The target was the putative toxin YafO, from Gammaproteobacteria.

Target sequence: MPSVELHVSLIEALGQEEAERLKSLFFAYKADHRPETFGRDVPFDWPAHVAQSELRHIHLLSDEQITRYKRLGIRRQIKQTSDMFLVYVQHLTQRHRYLLIAVIPEPAHERCRRQLTRLPGYADIAEAFHSS

Starting minibinder sequence: MSKEEKLFKKFLEEMKKKGPSTKGIKRFFHAFKEIVLDEYEEEIEELEEEDDEDDEEIEDELDEIEEEIEERIDDYQDKAIDQIKKEFKKENQ

Co-folded model of the target and the binder:
Amino acid sequence: MPSVELHVSLIEALGQEEAERLKSLFFAYKADHRPETFGRDVPFDWPAHVAQSELRHIHLLSDEQITRYKRLGIRRQIKQTSDMFLVYVQHLTQRHRYLLIAVIPEPAHERCRRQLTRLPGYADIAEAFHSS
Amino acid sequence: MSKEEKLFKKFLEEMKKKGPSTKGIKRFFHAFKEIVLDEYEEEIEELEEEDDEDDEEIEDELDEIEEEIEERIDDYQDKAIDQIKKEFKKENQ
């Protein structure tokens, strides 16, 4: 049974209600089935500090993107991309534990490439989570 | 003995000598990811060089490989952590 925690940075960015909605979706994702909102789910490969933290991100799909992928017959999670990321981490040894850390808003790929995000800080949060 | 089995046994021996650590586990995970990626490298290169197949079909095959890589890494990490817990379970009661 997954245990999903919300970091304060996510709550501060989205508000309690929206953060709790994402928590419920993520719980379902790990316990039952993939929500249509959750597309491609991959690790961060760069920079080294971030990659070594085991941070991952899920592409958060808009209603328009969900509709478009259904119309095109694109059903594979890995092919369902967006430019808005939910940043999270799975505990290194307590594998049922997950921490939702942040949302990187559009344009997320460009923000990451230009290092205009707080990914190094999110990596520090992930390291603290691994130790708890 | 496979590369991943050799890697895991080496890692367990280190933990028995030094104790388990977050840094050590992460080094092991990183090394395992590299082994898995290297195993698929030739298959990916062969697909990318294939001229007699449809580009959509090649992209689908590459996506399946990426999904298989991710599943294999996740499954192995869980199994490795389970084995580590088993090796040190008596000491953590």

All structures, and all verdicts on whether binding rose, fell or held steady, were computed rather than measured.

## Round 1: E67H/K85H

The double mutation E67H/K85H gave a poorer predicted binder, so the starting sequence remained the working design. On the binder's third helix, Glu67 had formed a salt bridge with target Arg76 and rested against target Ile78, while Lys85 had hydrogen-bonded to the backbone of target Thr93. The variant could not be placed reliably, and this round alone could not divide the blame.

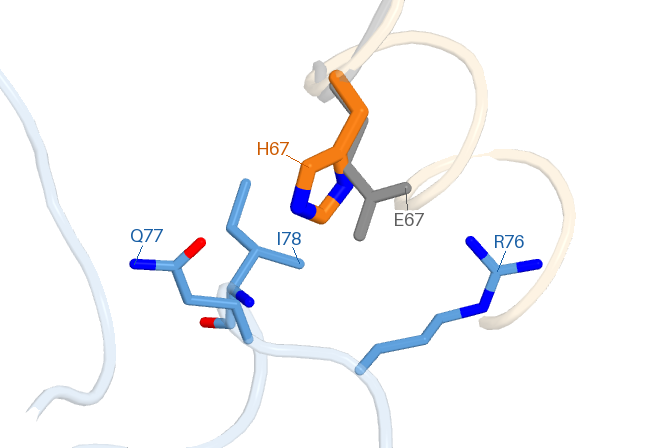
E67H overlaid on the earlier pose, with the old side chain gray, the new one orange, and target Arg76, Gln77 and Ile78 blue. Only one of the repeated predictions is pictured each time, with dashes for its possible hydrogen bonds; the discussion ignores those that don't recur across predictions.

## Round 2: E67R

With E67R alone, predicted affinity decreased, and the mutation was dropped. No dependable binding arrangement emerged. Arginine put a positive charge where glutamate had paired with target Arg76, probably turning attraction into repulsion.

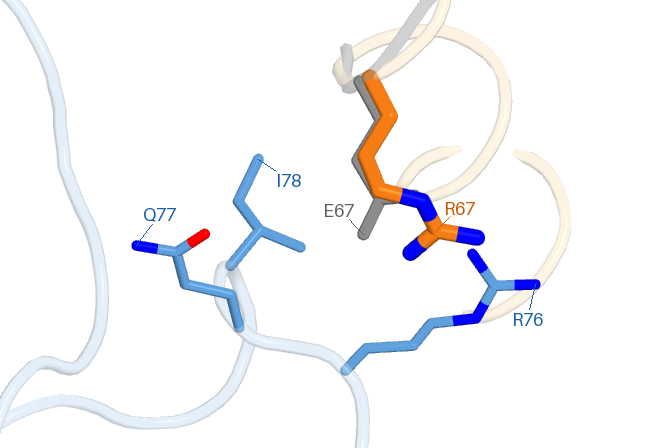
E67R overlaid on the earlier pose, beside target Arg76, Gln77 and Ile78.

## Round 3: K26Q

K26Q made a better predicted binder and became the working design. On the binder's second helix, Lys26 had lain against target Leu92 and formed a salt bridge with target Glu127. Glutamine kept the Leu92 contact and hydrogen-bonded to both Glu127 and the backbone of target Gln52, while binder Lys23 took over the salt bridge. The neutral amide seems to have added hydrogen bonding without costing the interface its charge pairing.

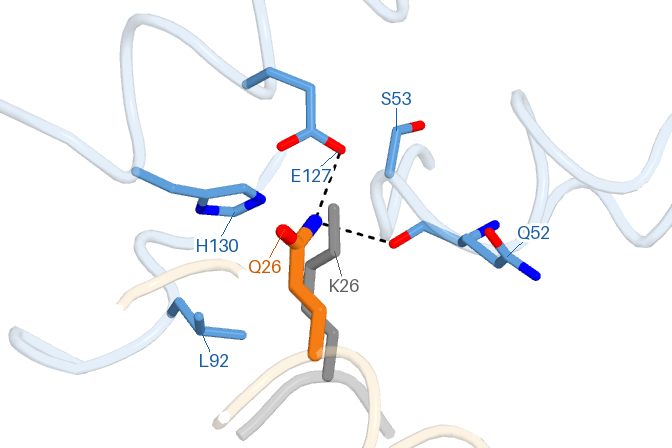
K26Q among target Gln52, Ser53, Leu92, Glu127 and His130.

## Round 4: E67K/I81Q

Predicted affinity decreased sharply with E67K/I81Q, and neither mutation was kept. Lysine reversed the charge facing target Arg76, and glutamine made a polar site of binder Ile81, which had nestled against target Thr93 and Arg95 from the third helix. Either could have contributed, and the variant's placement was uncertain.

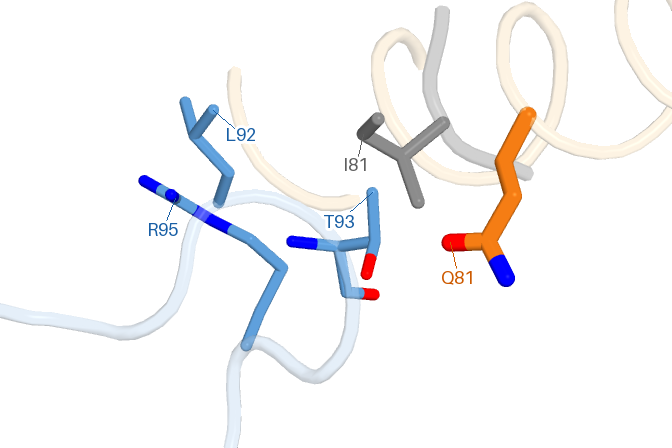
I81Q near target Leu92, Thr93 and Arg95.

## Round 5: F29M

F29M produced a far poorer predicted binder and was discarded. Binder Phe29, on the second helix, had pressed against target Leu92, whereas the variant had no trustworthy fit. Methionine is hydrophobic too, so the broad, rigid ring may have been what mattered.

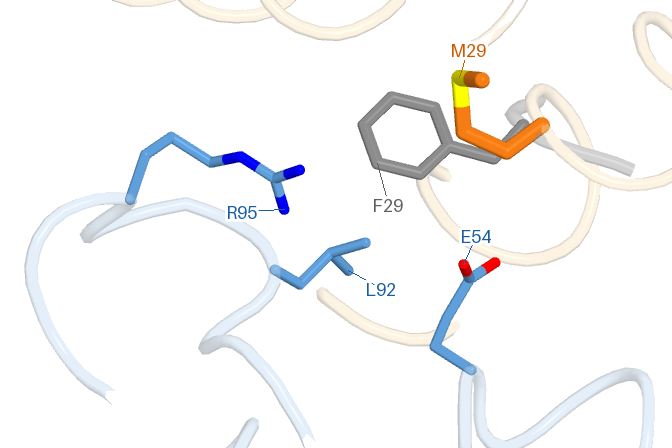
F29M with target Glu54, Leu92 and Arg95.

## Round 6: T22V

T22V left predicted affinity about the same, and the working design kept its threonine. On the second helix, binder Thr22 had touched target Leu92, while valine leaned on target His130. The two side chains are similar in size and branching, and apparently one contact was traded for a comparable one.

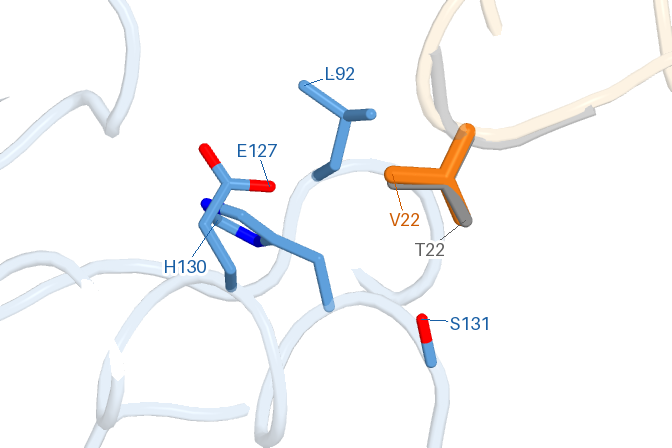
T22V beside target Leu92, Glu127, His130 and Ser131.

## Round 7: T22K/D63P

The pair T22K/D63P was a much poorer predicted binder and was set aside. Its position on the target was unresolved. Lysine brought a long, charged side chain near target Leu92, and proline removed binder Asp63's salt bridge to target Lys79. Lacking a backbone amide hydrogen, proline may also have disturbed the third helix, though neither mutation was tested alone.

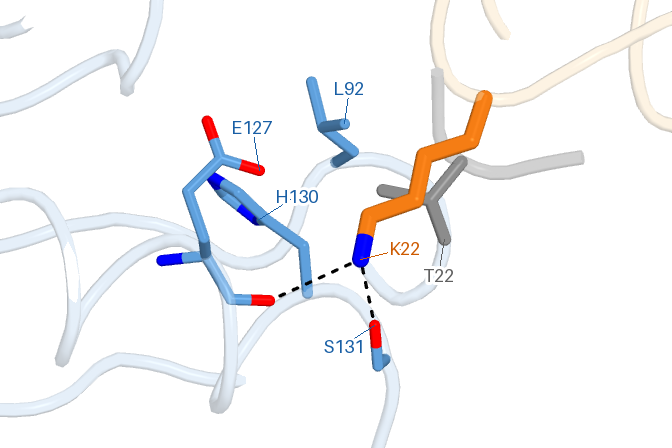
T22K beside target Leu92, Glu127, His130 and Ser131.

## Round 8: K33Q

After K33Q, predicted affinity decreased, so lysine stayed. Binder Lys33 had reached from the second helix to form a salt bridge with target Glu54, but glutamine found no lasting partner. The bridge from binder Lys23 to target Glu127 also disappeared. New packing of binder Glu64 and Asp78 against target Arg76 and Arg95, respectively, apparently could not compensate.

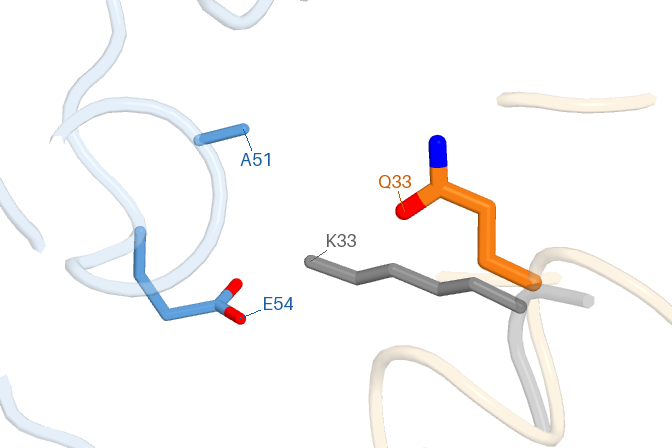
K33Q near target Ala51 and Glu54.

## Round 9: E67R

E67R returned, now alongside Gln26, and was rejected as a far poorer predicted binder. Glutamate's contacts with target Arg76 and Ile78 gave way to an ill-defined complex, again consistent with like charges repelling.

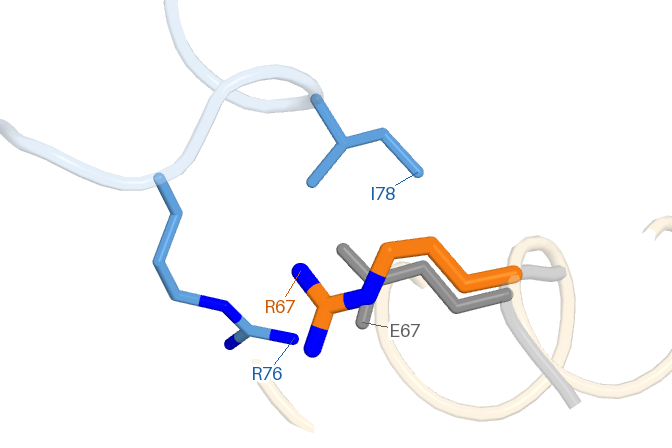
E67R superimposed on the earlier pose, with target Arg76 and Ile78.

## Round 10: D63L

Predicted affinity increased with D63L, which joined the working design. On the third helix, binder Asp63 had touched target Ile78 and paired with target Lys79. Leucine settled against both, although that salt bridge was lost, as was the one between binder Glu64 and target Arg76. Isoleucine and the hydrocarbon stem of lysine offer a greasy surface, and covering it plausibly outweighed those losses.

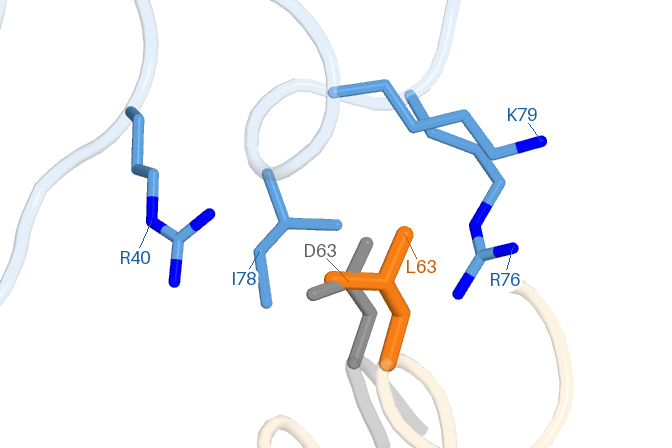
D63L among target Arg40, Arg76, Ile78 and Lys79.

## Round 11: F29M/E70Q

F29M/E70Q brought a large decrease in predicted affinity and went no further. The binder lost its ring against target Leu92 and the third-helix charge that had paired with target Arg56, and no convincing arrangement remained. Since F29M had already been very damaging alone, the cost of E70Q was unclear.

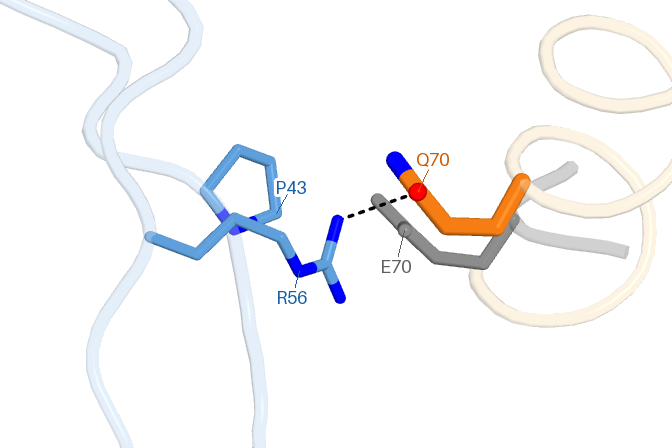
E70Q with target Pro43 and Arg56.

## Round 12: E67K

On its own, E67K was a much poorer predicted binder, and glutamate was retained. The variant could not be positioned with confidence. Like arginine, lysine presumably suited the site badly because it offered positive charge to target Arg76.

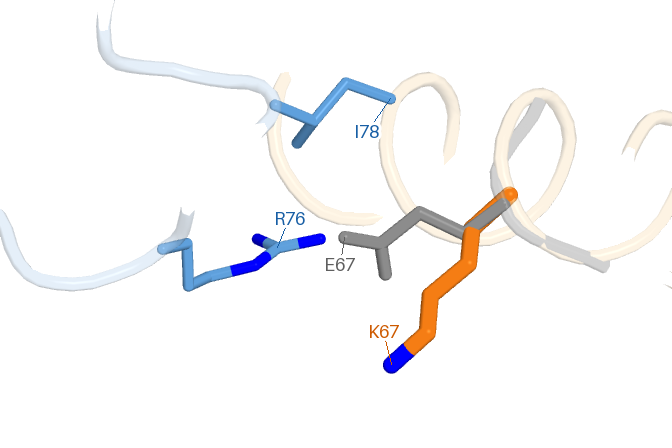
E67K superimposed on the earlier pose, with target Arg76 and Ile78.

## Round 13: E70D

E70D yielded a better predicted binder and was carried forward. Both glutamate and aspartate formed a salt bridge with target Arg56, so the contacts did not explain the gain. Perhaps the shorter side chain had less flexibility to give up on binding.

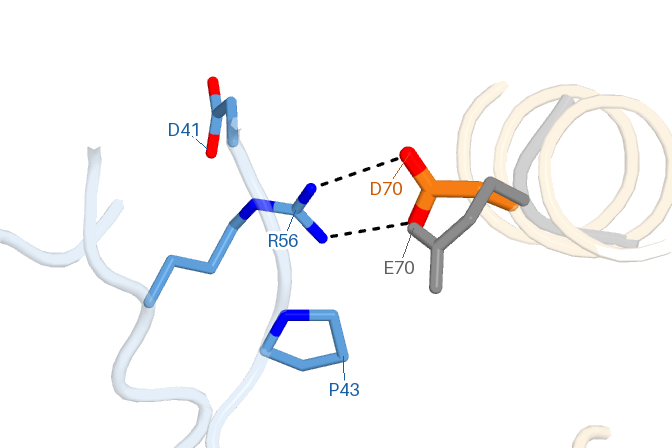
E70D near target Asp41, Pro43 and Arg56.

## Round 14: I25M

With I25M, predicted affinity decreased steeply, and the working design was unchanged. Binder Ile25, on the second helix, had sat against target Leu92, and so did methionine. The contacts therefore offered no explanation, though isoleucine's compact, branched shape may have fitted more snugly.

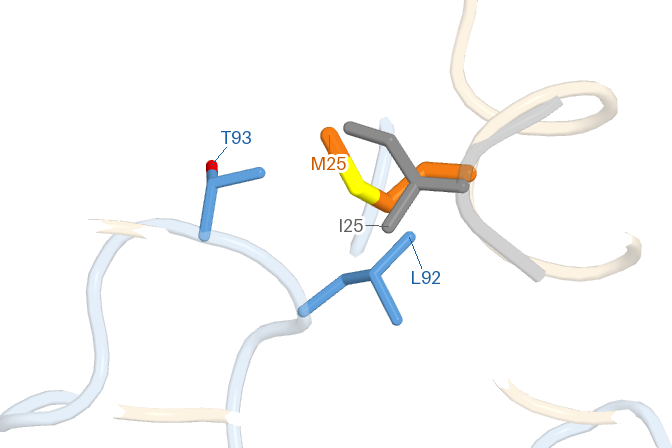
I25M beside target Leu92 and Thr93.

## Round 15: F29L

A far poorer predicted binder came from F29L, which was not adopted. Leucine only grazed target Leu92, where phenylalanine had packed against it, and binder Gln77 exchanged its hydrogen bond to target Arg95 for simple packing. Together with F29M, this suggested that hydrophobicity was insufficient without the ring's size and shape.

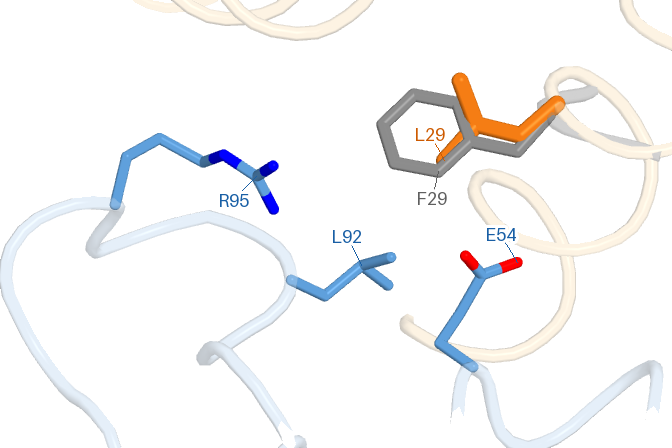
F29L with target Glu54, Leu92 and Arg95.

## Round 16: D70T

D70T greatly decreased predicted affinity, so aspartate stayed. Its salt bridge with target Arg56 dwindled to a glancing contact from neutral threonine. Binder Gln77 gained a hydrogen bond to target Glu54, but the missing negative charge probably mattered more.

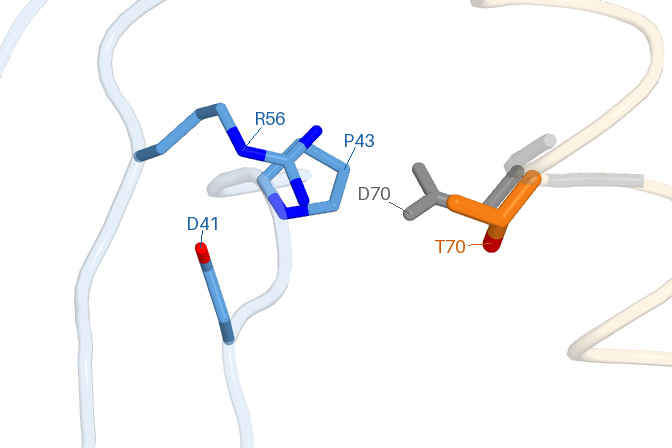
D70T near target Asp41, Pro43 and Arg56.

## Round 17: L37K/E64D

L37K/E64D increased predicted affinity, and both mutations entered the working design. On the second helix, binder Leu37 had made no consistent target contact, while lysine just brushed target Asp45. On the third, binder Glu64 had only skimmed target Arg76, and aspartate restored the salt bridge. That was the clearer structural change, but binder Gln77 also gained a hydrogen bond to target Glu54, and neither mutation could be credited separately.

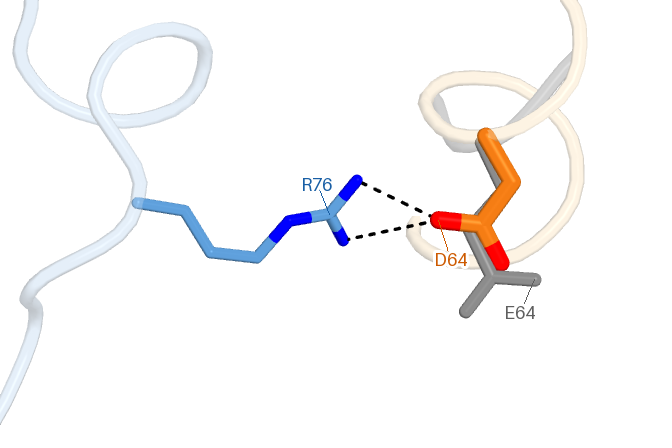
E64D beside target Arg76.

## Round 18: E66L

E66L gave a much poorer predicted binder and was left behind. Binder Glu66, on the third helix, had formed a salt bridge with target Arg40 and lain against target Ile78. Leucine instead met target Leu72, and the binder shifted. Binder Lys23 lost its bridge to target Glu127, while binder Leu63 and Glu67 lost their packing against target Lys79 and Ile78, respectively. The Arg40 pairing may thus have helped hold the whole interface in register.

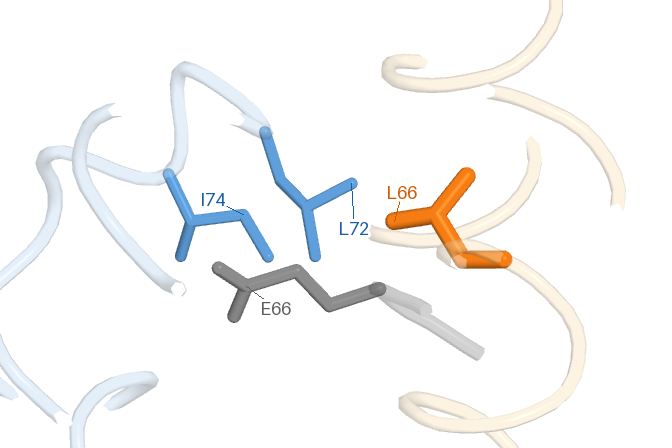
E66L with target Leu72 and Ile74, the old binder overlaid on the new pose.

## The final design

The best design overall came from round 17 and carried K26Q/L37K/D63L/E64D/E70D. It was a far better predicted binder than the starting design, with a confidently modelled interface.

Final sequence: MSKEEKLFKKFLEEMKKKGPSTKGIQRFFHAFKEIVKDEYEEEIEELEEEDDEDDEEIEDELLDIEEEIDERIDDYQDKAIDQIKKEFKKENQ

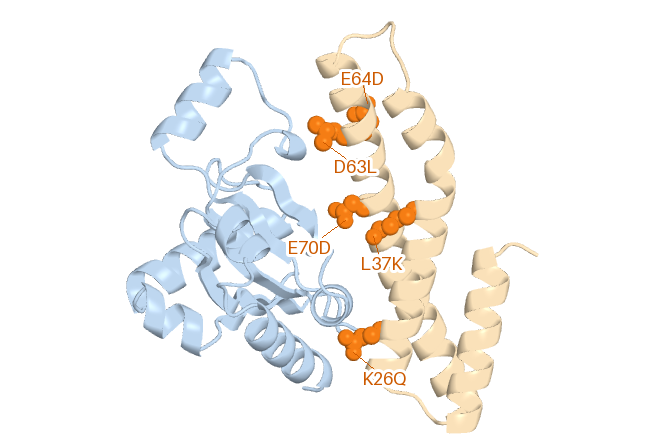
The whole final complex, with the target pale blue, the binder pale orange, and side chains that differ from the start as orange spheres.

On the binder's second helix, the predictions favored a closely fitted cluster around target Leu92: branched Ile25, aromatic Phe29, and Gln26, whose amide also reached target Gln52 and Glu127. Position 22 accepted threonine or valine. Positive charges flanked this cluster, with binder Lys23 meeting target Glu127 and binder Lys33 meeting target Glu54.

On the third helix, they favored acids facing the target's arginines: Asp64 and Glu67 for Arg76, Glu66 for Arg40, and Asp70, in preference to glutamate, for Arg56. Position 63 did better with leucine against target Ile78 and Lys79. Other contacts were modelled but never tested individually, including binder Asp60 with target Lys79, binder Asp74, Gln77 and Asp78 with target Arg95, and binder Ile81 and Lys85 with target Thr93.

The binder mutations to avoid, according to the predictions, were those that put positive charge at 67, removed the charge at 33, 66 or 70, or treated Ile25 and Phe29 as interchangeable with other hydrophobic residues.